The binder covers a surface made of a helix, the strands beside it and a loop, mixing charged and hydrophobic side chains. The target is a DUF6894 domain-containing protein from Aurantimonas, possibly just one domain of it. All structures and outcomes here are model predictions, untested by experiment.

Target: MARFFFNLHDGVDLPDNVGSEHSDMAGVRGEAVAFLTERVRGNLLDKKDHAAWLLSVTDESKNTVLTLTFSAALQVTSEGLGA

Starting antibody Fv: VH: DVQLQESGPGLVKPSQSLSLTCTVTGYSILSGRLLNWIRQFPGNKLEWMGYIYSSGNTYYNPSLKSRISITRDTSKNQFFLQLNSVTTEDTATYYCAIDDYGKSYWGQGTLVTVSA VL: DIVLTQSPTIMSVSPGEKVTLTCSASSSVSSSGLYWYQQKPGSSPKVWIYSASNLASGVPARFSGSGSGTSYSLTISSMEAEDAASYFCLQNYDRPWTFGGGTKLELK

Numbering is sequential along each chain. Binder residues are marked HC (heavy chain) or LC (light chain), and unmarked residues are the target's. Each candidate is built on and compared with the incumbent, the best design so far.

The first candidate, HC R33L with HC Y101R, comes out far behind in the prediction. Originally, HC R33 in CDR-H1 forms salt bridges with D16 and E31, while HC Y101 in CDR-H3 hydrogen-bonds to the F6 backbone and lies against L8, L14, P15, D16 and F35. The candidate cannot be placed reliably, but burying a charge in that largely hydrophobic patch is a plausible cost.

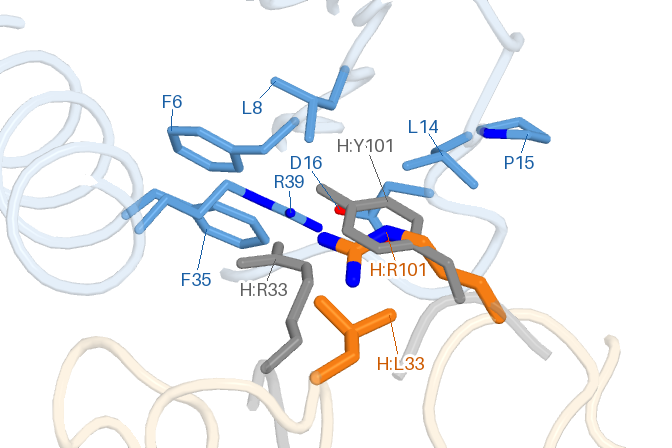
HC Y101R and R33L near target F6, L8, L14, D16 and F35, with old side chains gray, new ones orange and target residues blue. These views use one predicted model apiece and draw its polar contacts as dashes; the text goes by what most predictions agree on, which may be fewer bonds.

HC S28N with HC R33I, both in CDR-H1, is predicted to destabilize the complex. The asparagine, like the serine, only grazes the target. Isoleucine rests on F35 but cannot pair with D16 or E31, which may explain the loss.

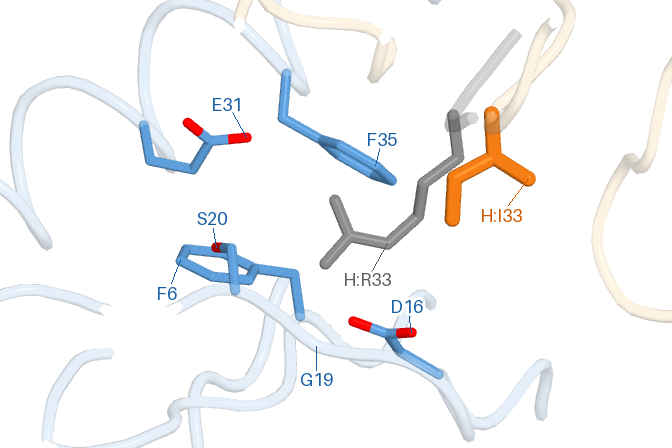
HC R33I beside target D16, E31 and F35.

With HC S28F, HC L30A and LC S32K (CDR-L1), predicted affinity rises, making this the incumbent. The phenylalanine has no stable contact, the alanine still meets E38, and the lysine still meets N17. The gain may be indirect: in CDR-H2, HC Y51 and HC Y53 pick up hydrogen bonds to E21.

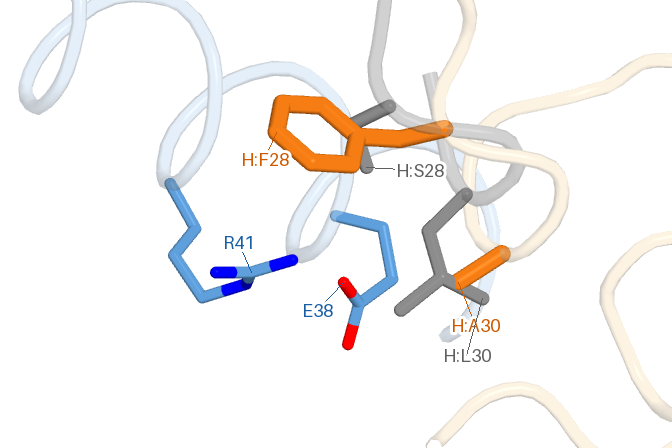
HC L30A and S28F near target E38 and R41.

HC D99W plus LC K32A lowers predicted affinity. The CDR-H3 aspartate only brushed V18, and tryptophan finds no lasting partner. The alanine keeps contact with N17 and adds a backbone hydrogen bond, but the newly gained bonds to E21 disappear, perhaps because the loops shift.

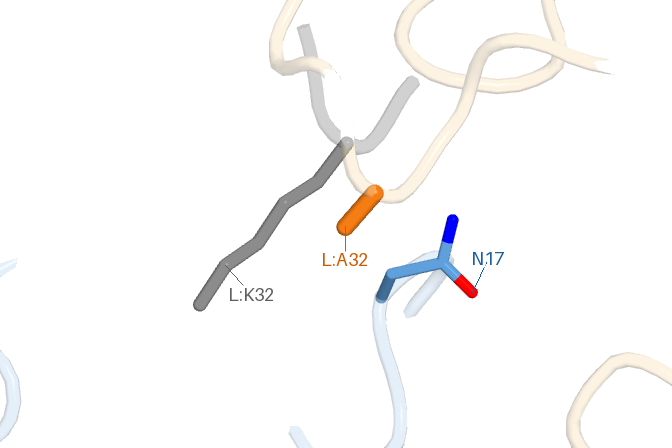
LC K32A beside target N17.

The candidate with HC S31T and HC S54A falls behind in the prediction. Threonine stays against E38 and R39 but loses the backbone hydrogen bond to R39. In CDR-H2, alanine gives up serine's backbone bond to E31 and its packing on A34 and F35. Even conservative edits can apparently loosen the fit along this helix.

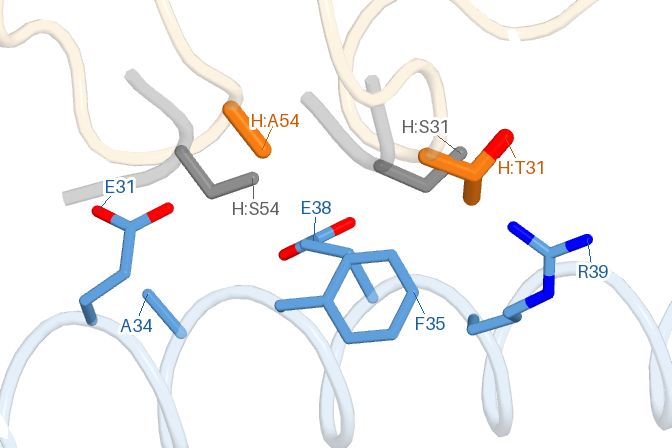
HC S31T and S54A along target E31, A34, F35, E38 and R39.

HC Y53T with LC S31D is predicted to stabilize the complex and becomes the incumbent. The tyrosine spanned S20, E21, H22 and E31. The smaller threonine hydrogen-bonds to E31, and HC Y51 and HC N57 now bond to the E21 backbone. LC position 31 has no steady contact either way, so a better CDR-H2 fit is the likelier explanation, even though LC D94 loses its salt bridge to R3.

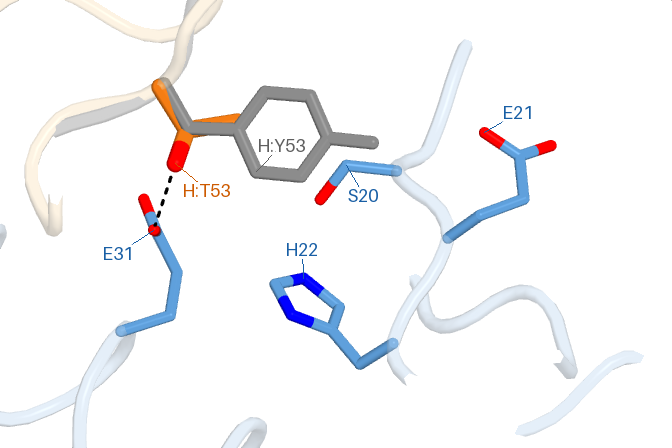
HC Y53T among target S20, E21, H22 and E31.

For HC S55D with LC N92Y, predicted affinity is far lower. The CDR-H2 serine hydrogen-bonded to E31, and the CDR-L3 asparagine lay against V18. No dependable pose emerges, so repulsion between aspartate and E31, or crowding by tyrosine, is only an inference.

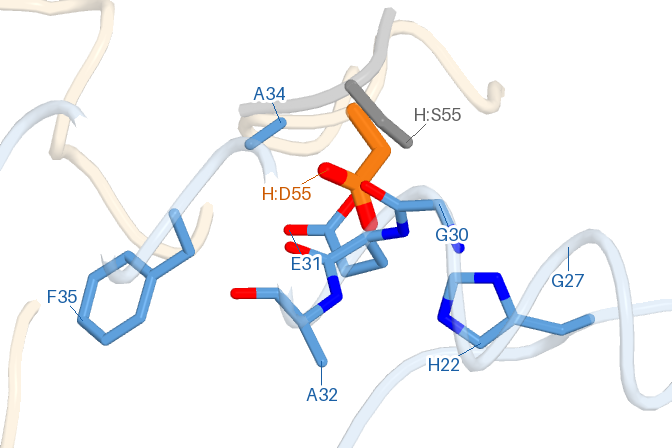
HC S55D laid onto the earlier design's pose, near target G30, E31 and A34.

HC G32F and HC L34H, both in CDR-H1, come out ahead in the prediction and are carried forward. Histidine preserves leucine's packing on V18 and adds a hydrogen bond to the G19 backbone, a partner no aliphatic side chain can satisfy. Phenylalanine hardly reaches F35, but HC Y27 now engages G42 and N43, suggesting that the loop resettles.

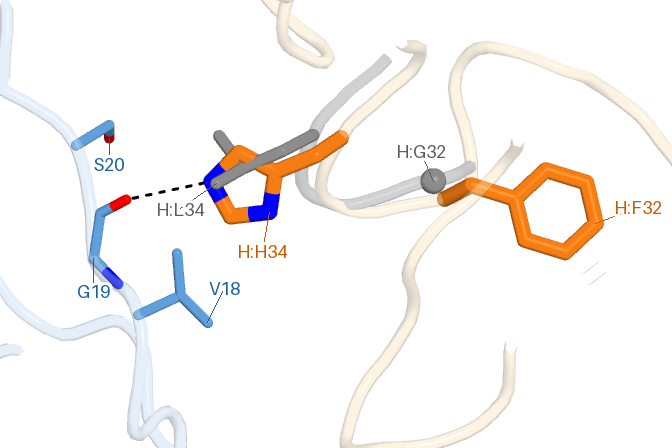
HC L34H and G32F near target V18, G19 and S20.

Pairing HC Y59N with LC S51Y raises predicted affinity, and the incumbent changes. In CDR-H2, asparagine hydrogen-bonds to E21, where tyrosine only packed. In CDR-L2, tyrosine reaches N17 with a hydrogen bond that the short serine did not make. Either could supply the gain.

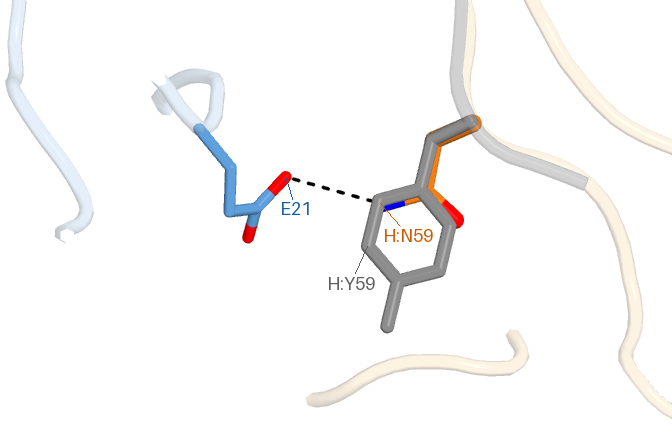
HC Y59N beside target E21.

HC S55D with LC Y93D is predicted to destabilize the complex severely. LC position 93, in CDR-L3, keeps its backbone bond to R3. HC D55, however, puts a negative charge beside E31, and the hydrogen bonds from HC positions 53, 54 and 55 to that glutamate all vanish. Both candidates carrying HC S55D thus point toward charge repulsion.

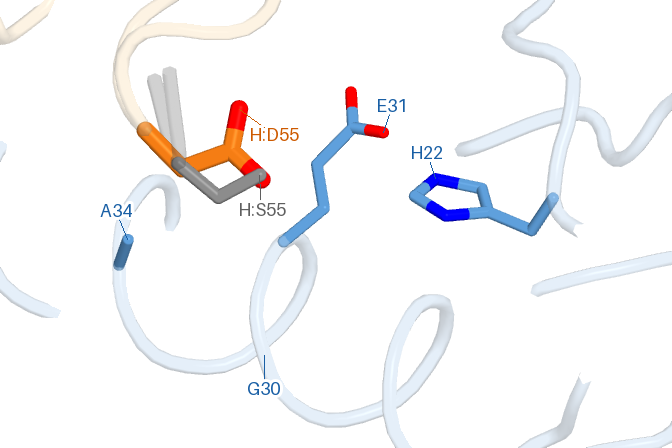
HC S55D near target H22, G30, E31 and A34.

With HC F28M and HC S54K, predicted affinity falls sharply. By now HC F28 lies across R41, G42 and L45, whereas methionine only skims R41. Lysine keeps contact with A34 but loses F35 and the backbone bond to E31. It forms no salt bridge with E31, so an opposite charge nearby seems insufficient.

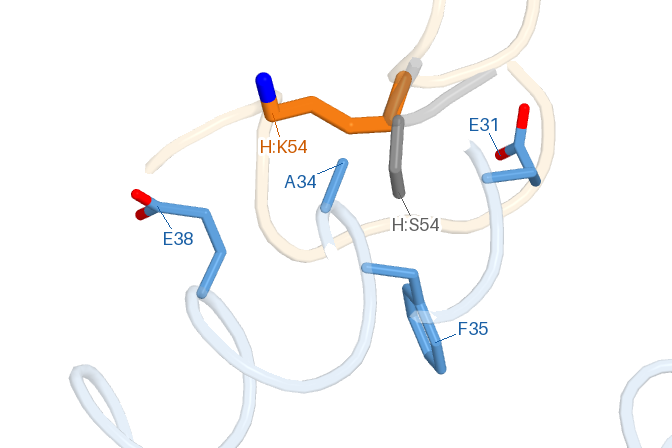
HC S54K near target E31, A34, F35 and E38.

HC R33K, HC S54E and LC Y93N together land far behind in the prediction. Lysine retains arginine's contacts with E31 and F35 but loses D16 and F6. Glutamate crowds E31 with a like charge and drops the backbone bond, while the asparagine preserves the bond to R3. The heavy-chain edits are the likelier causes.

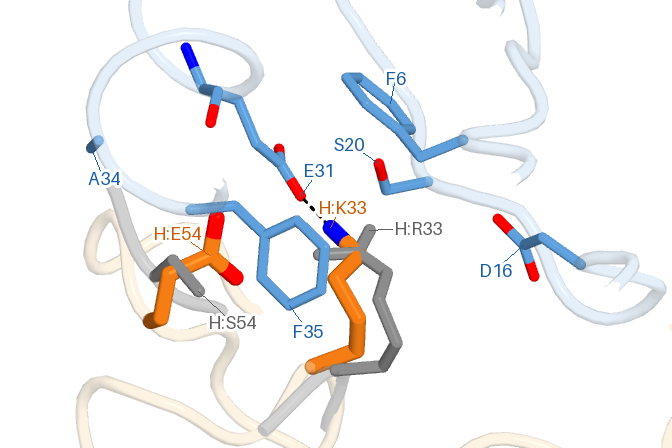
HC R33K and S54E near target F6, D16, E31 and F35.

HC S31Y with LC Y51H leaves predicted affinity about level, so the incumbent stays. Tyrosine keeps the backbone bond to R39 and adds hydrogen bonds to R39 and N43. Meanwhile HC Y27 loses its bonds to N43, and the histidine scarcely reaches N17. Gains and losses may cancel.

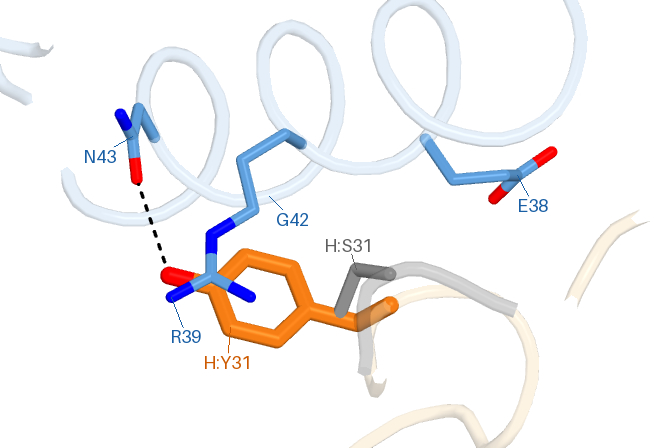
HC S31Y among target E38, R39, G42 and N43.

HC Y27F, HC S31A and HC R33Q roughly tie with the incumbent in the prediction and are not kept. Phenylalanine retains G42 without bonding to N43, and alanine keeps serine's contacts. Glutamine replaces both salt bridges and the packing on F6 and F35 with a hydrogen bond to D16. The contacts do not explain the tie, but positive charge at HC position 33 is evidently not essential here.

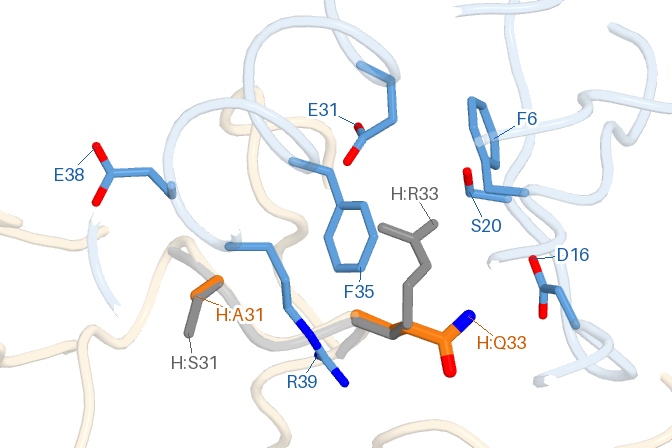
HC R33Q and S31A near target D16, E31, F35, E38 and R39.

Restoring three starting residues through HC F28S, HC T53Y and HC N59Y gives much lower predicted affinity. Serine abandons R41, G42 and L45. The tyrosines pack on S20 and E21, and HC Y53 bonds to the E21 backbone, but the shorter residues' bonds to E31 and E21 are lost. This supports the earlier edits as a group.

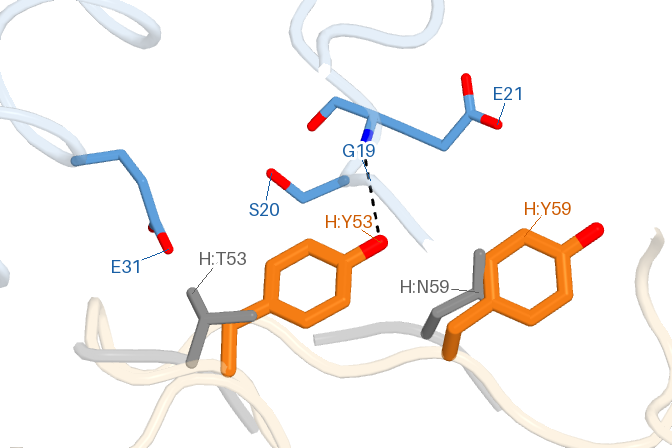
HC T53Y and N59Y near target S20, E21 and E31.

HC Y27R, HC T53N and HC Y101D are predicted to destabilize the complex greatly. Arginine leaves G42 and N43 and sits near the like-charged R39, while asparagine bonds to S20 instead of E31. Aspartate gains a salt bridge with R39 but keeps only L14 from the rest of the tyrosine's patch, probably a poor trade.

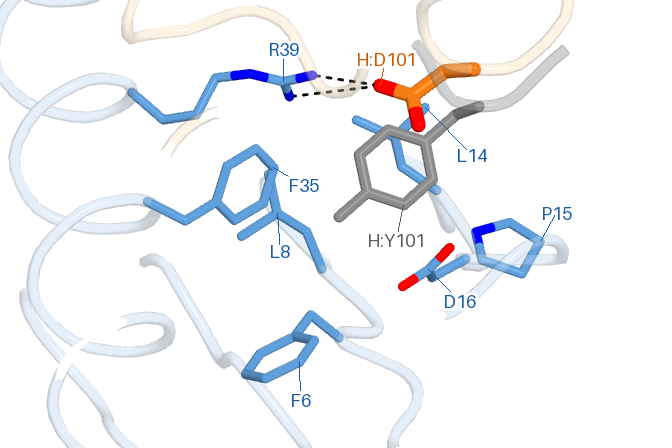
HC Y101D near target F6, L8, L14, F35 and R39.

For HC R33Y with LC W97L, predicted affinity falls steeply. Tyrosine packs on F6 and hydrogen-bonds to D16 and S20, but lets go of E31 and F35. In CDR-L3, leucine loses tryptophan's contact with V18. Since glutamine was tolerated at HC position 33, ring bulk or the uncovered V18 may matter more than the lost charge.

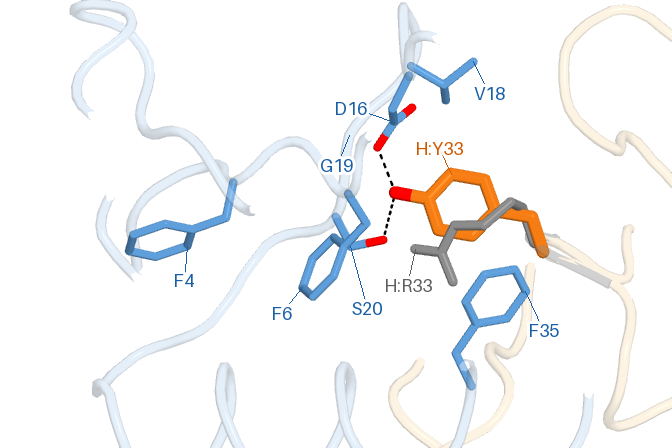
HC R33Y near target F6, D16, S20 and F35.

The best design overall is the incumbent, carrying HC S28F, L30A, G32F, L34H, Y53T and Y59N, plus LC S31D, S32K and S51Y. It comes out far ahead of the start in the prediction, with a confidently modelled interface.

Final design: VH: DVQLQESGPGLVKPSQSLSLTCTVTGYFIASFRHLNWIRQFPGNKLEWMGYITSSGNTNYNPSLKSRISITRDTSKNQFFLQLNSVTTEDTATYYCAIDDYGKSYWGQGTLVTVSA VL: DIVLTQSPTIMSVSPGEKVTLTCSASSSVSDKGLYWYQQKPGSSPKVWIYYASNLASGVPARFSGSGSGTSYSLTISSMEAEDAASYFCLQNYDRPWTFGGGTKLELK

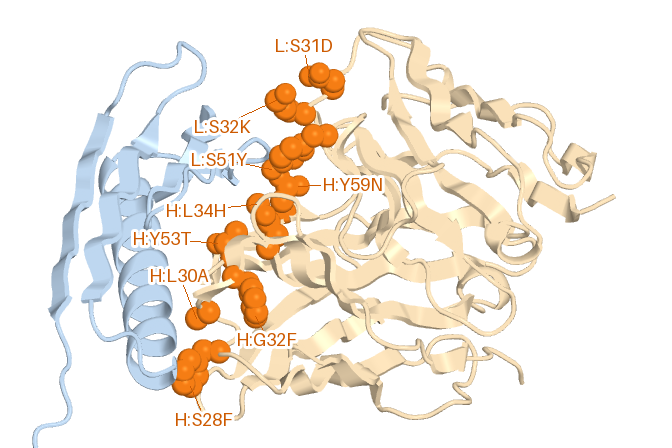
The final complex, with the target pale blue, the binder pale orange and side chains that differ from the start as orange spheres.

With no edit tested alone, the predictions favor a pattern. They favor aromatic cover for the hydrophobic spots: HC Y101 on the patch around L8, L14 and F35, LC W97 on V18, and HC F28 toward L45. Around E31 and E21, they favor compact, neutral hydrogen-bonding residues, namely HC T53, S54, S55 and N59. HC H34 and LC Y51 supply polar partners for the G19 backbone and N17.

HC R33 bridges D16 and E31, although glutamine is tolerated in one combination, and HC position 31 accepts alanine or tyrosine alongside other edits. The salt bridges from HC D100 to R39, LC D94 to R3 and LC R95 to E21 are present, but those positions are never varied. The predictions disfavor acids beside E31, long charged side chains at HC position 54, arginine at HC position 27 near R39, and either charge in place of HC Y101.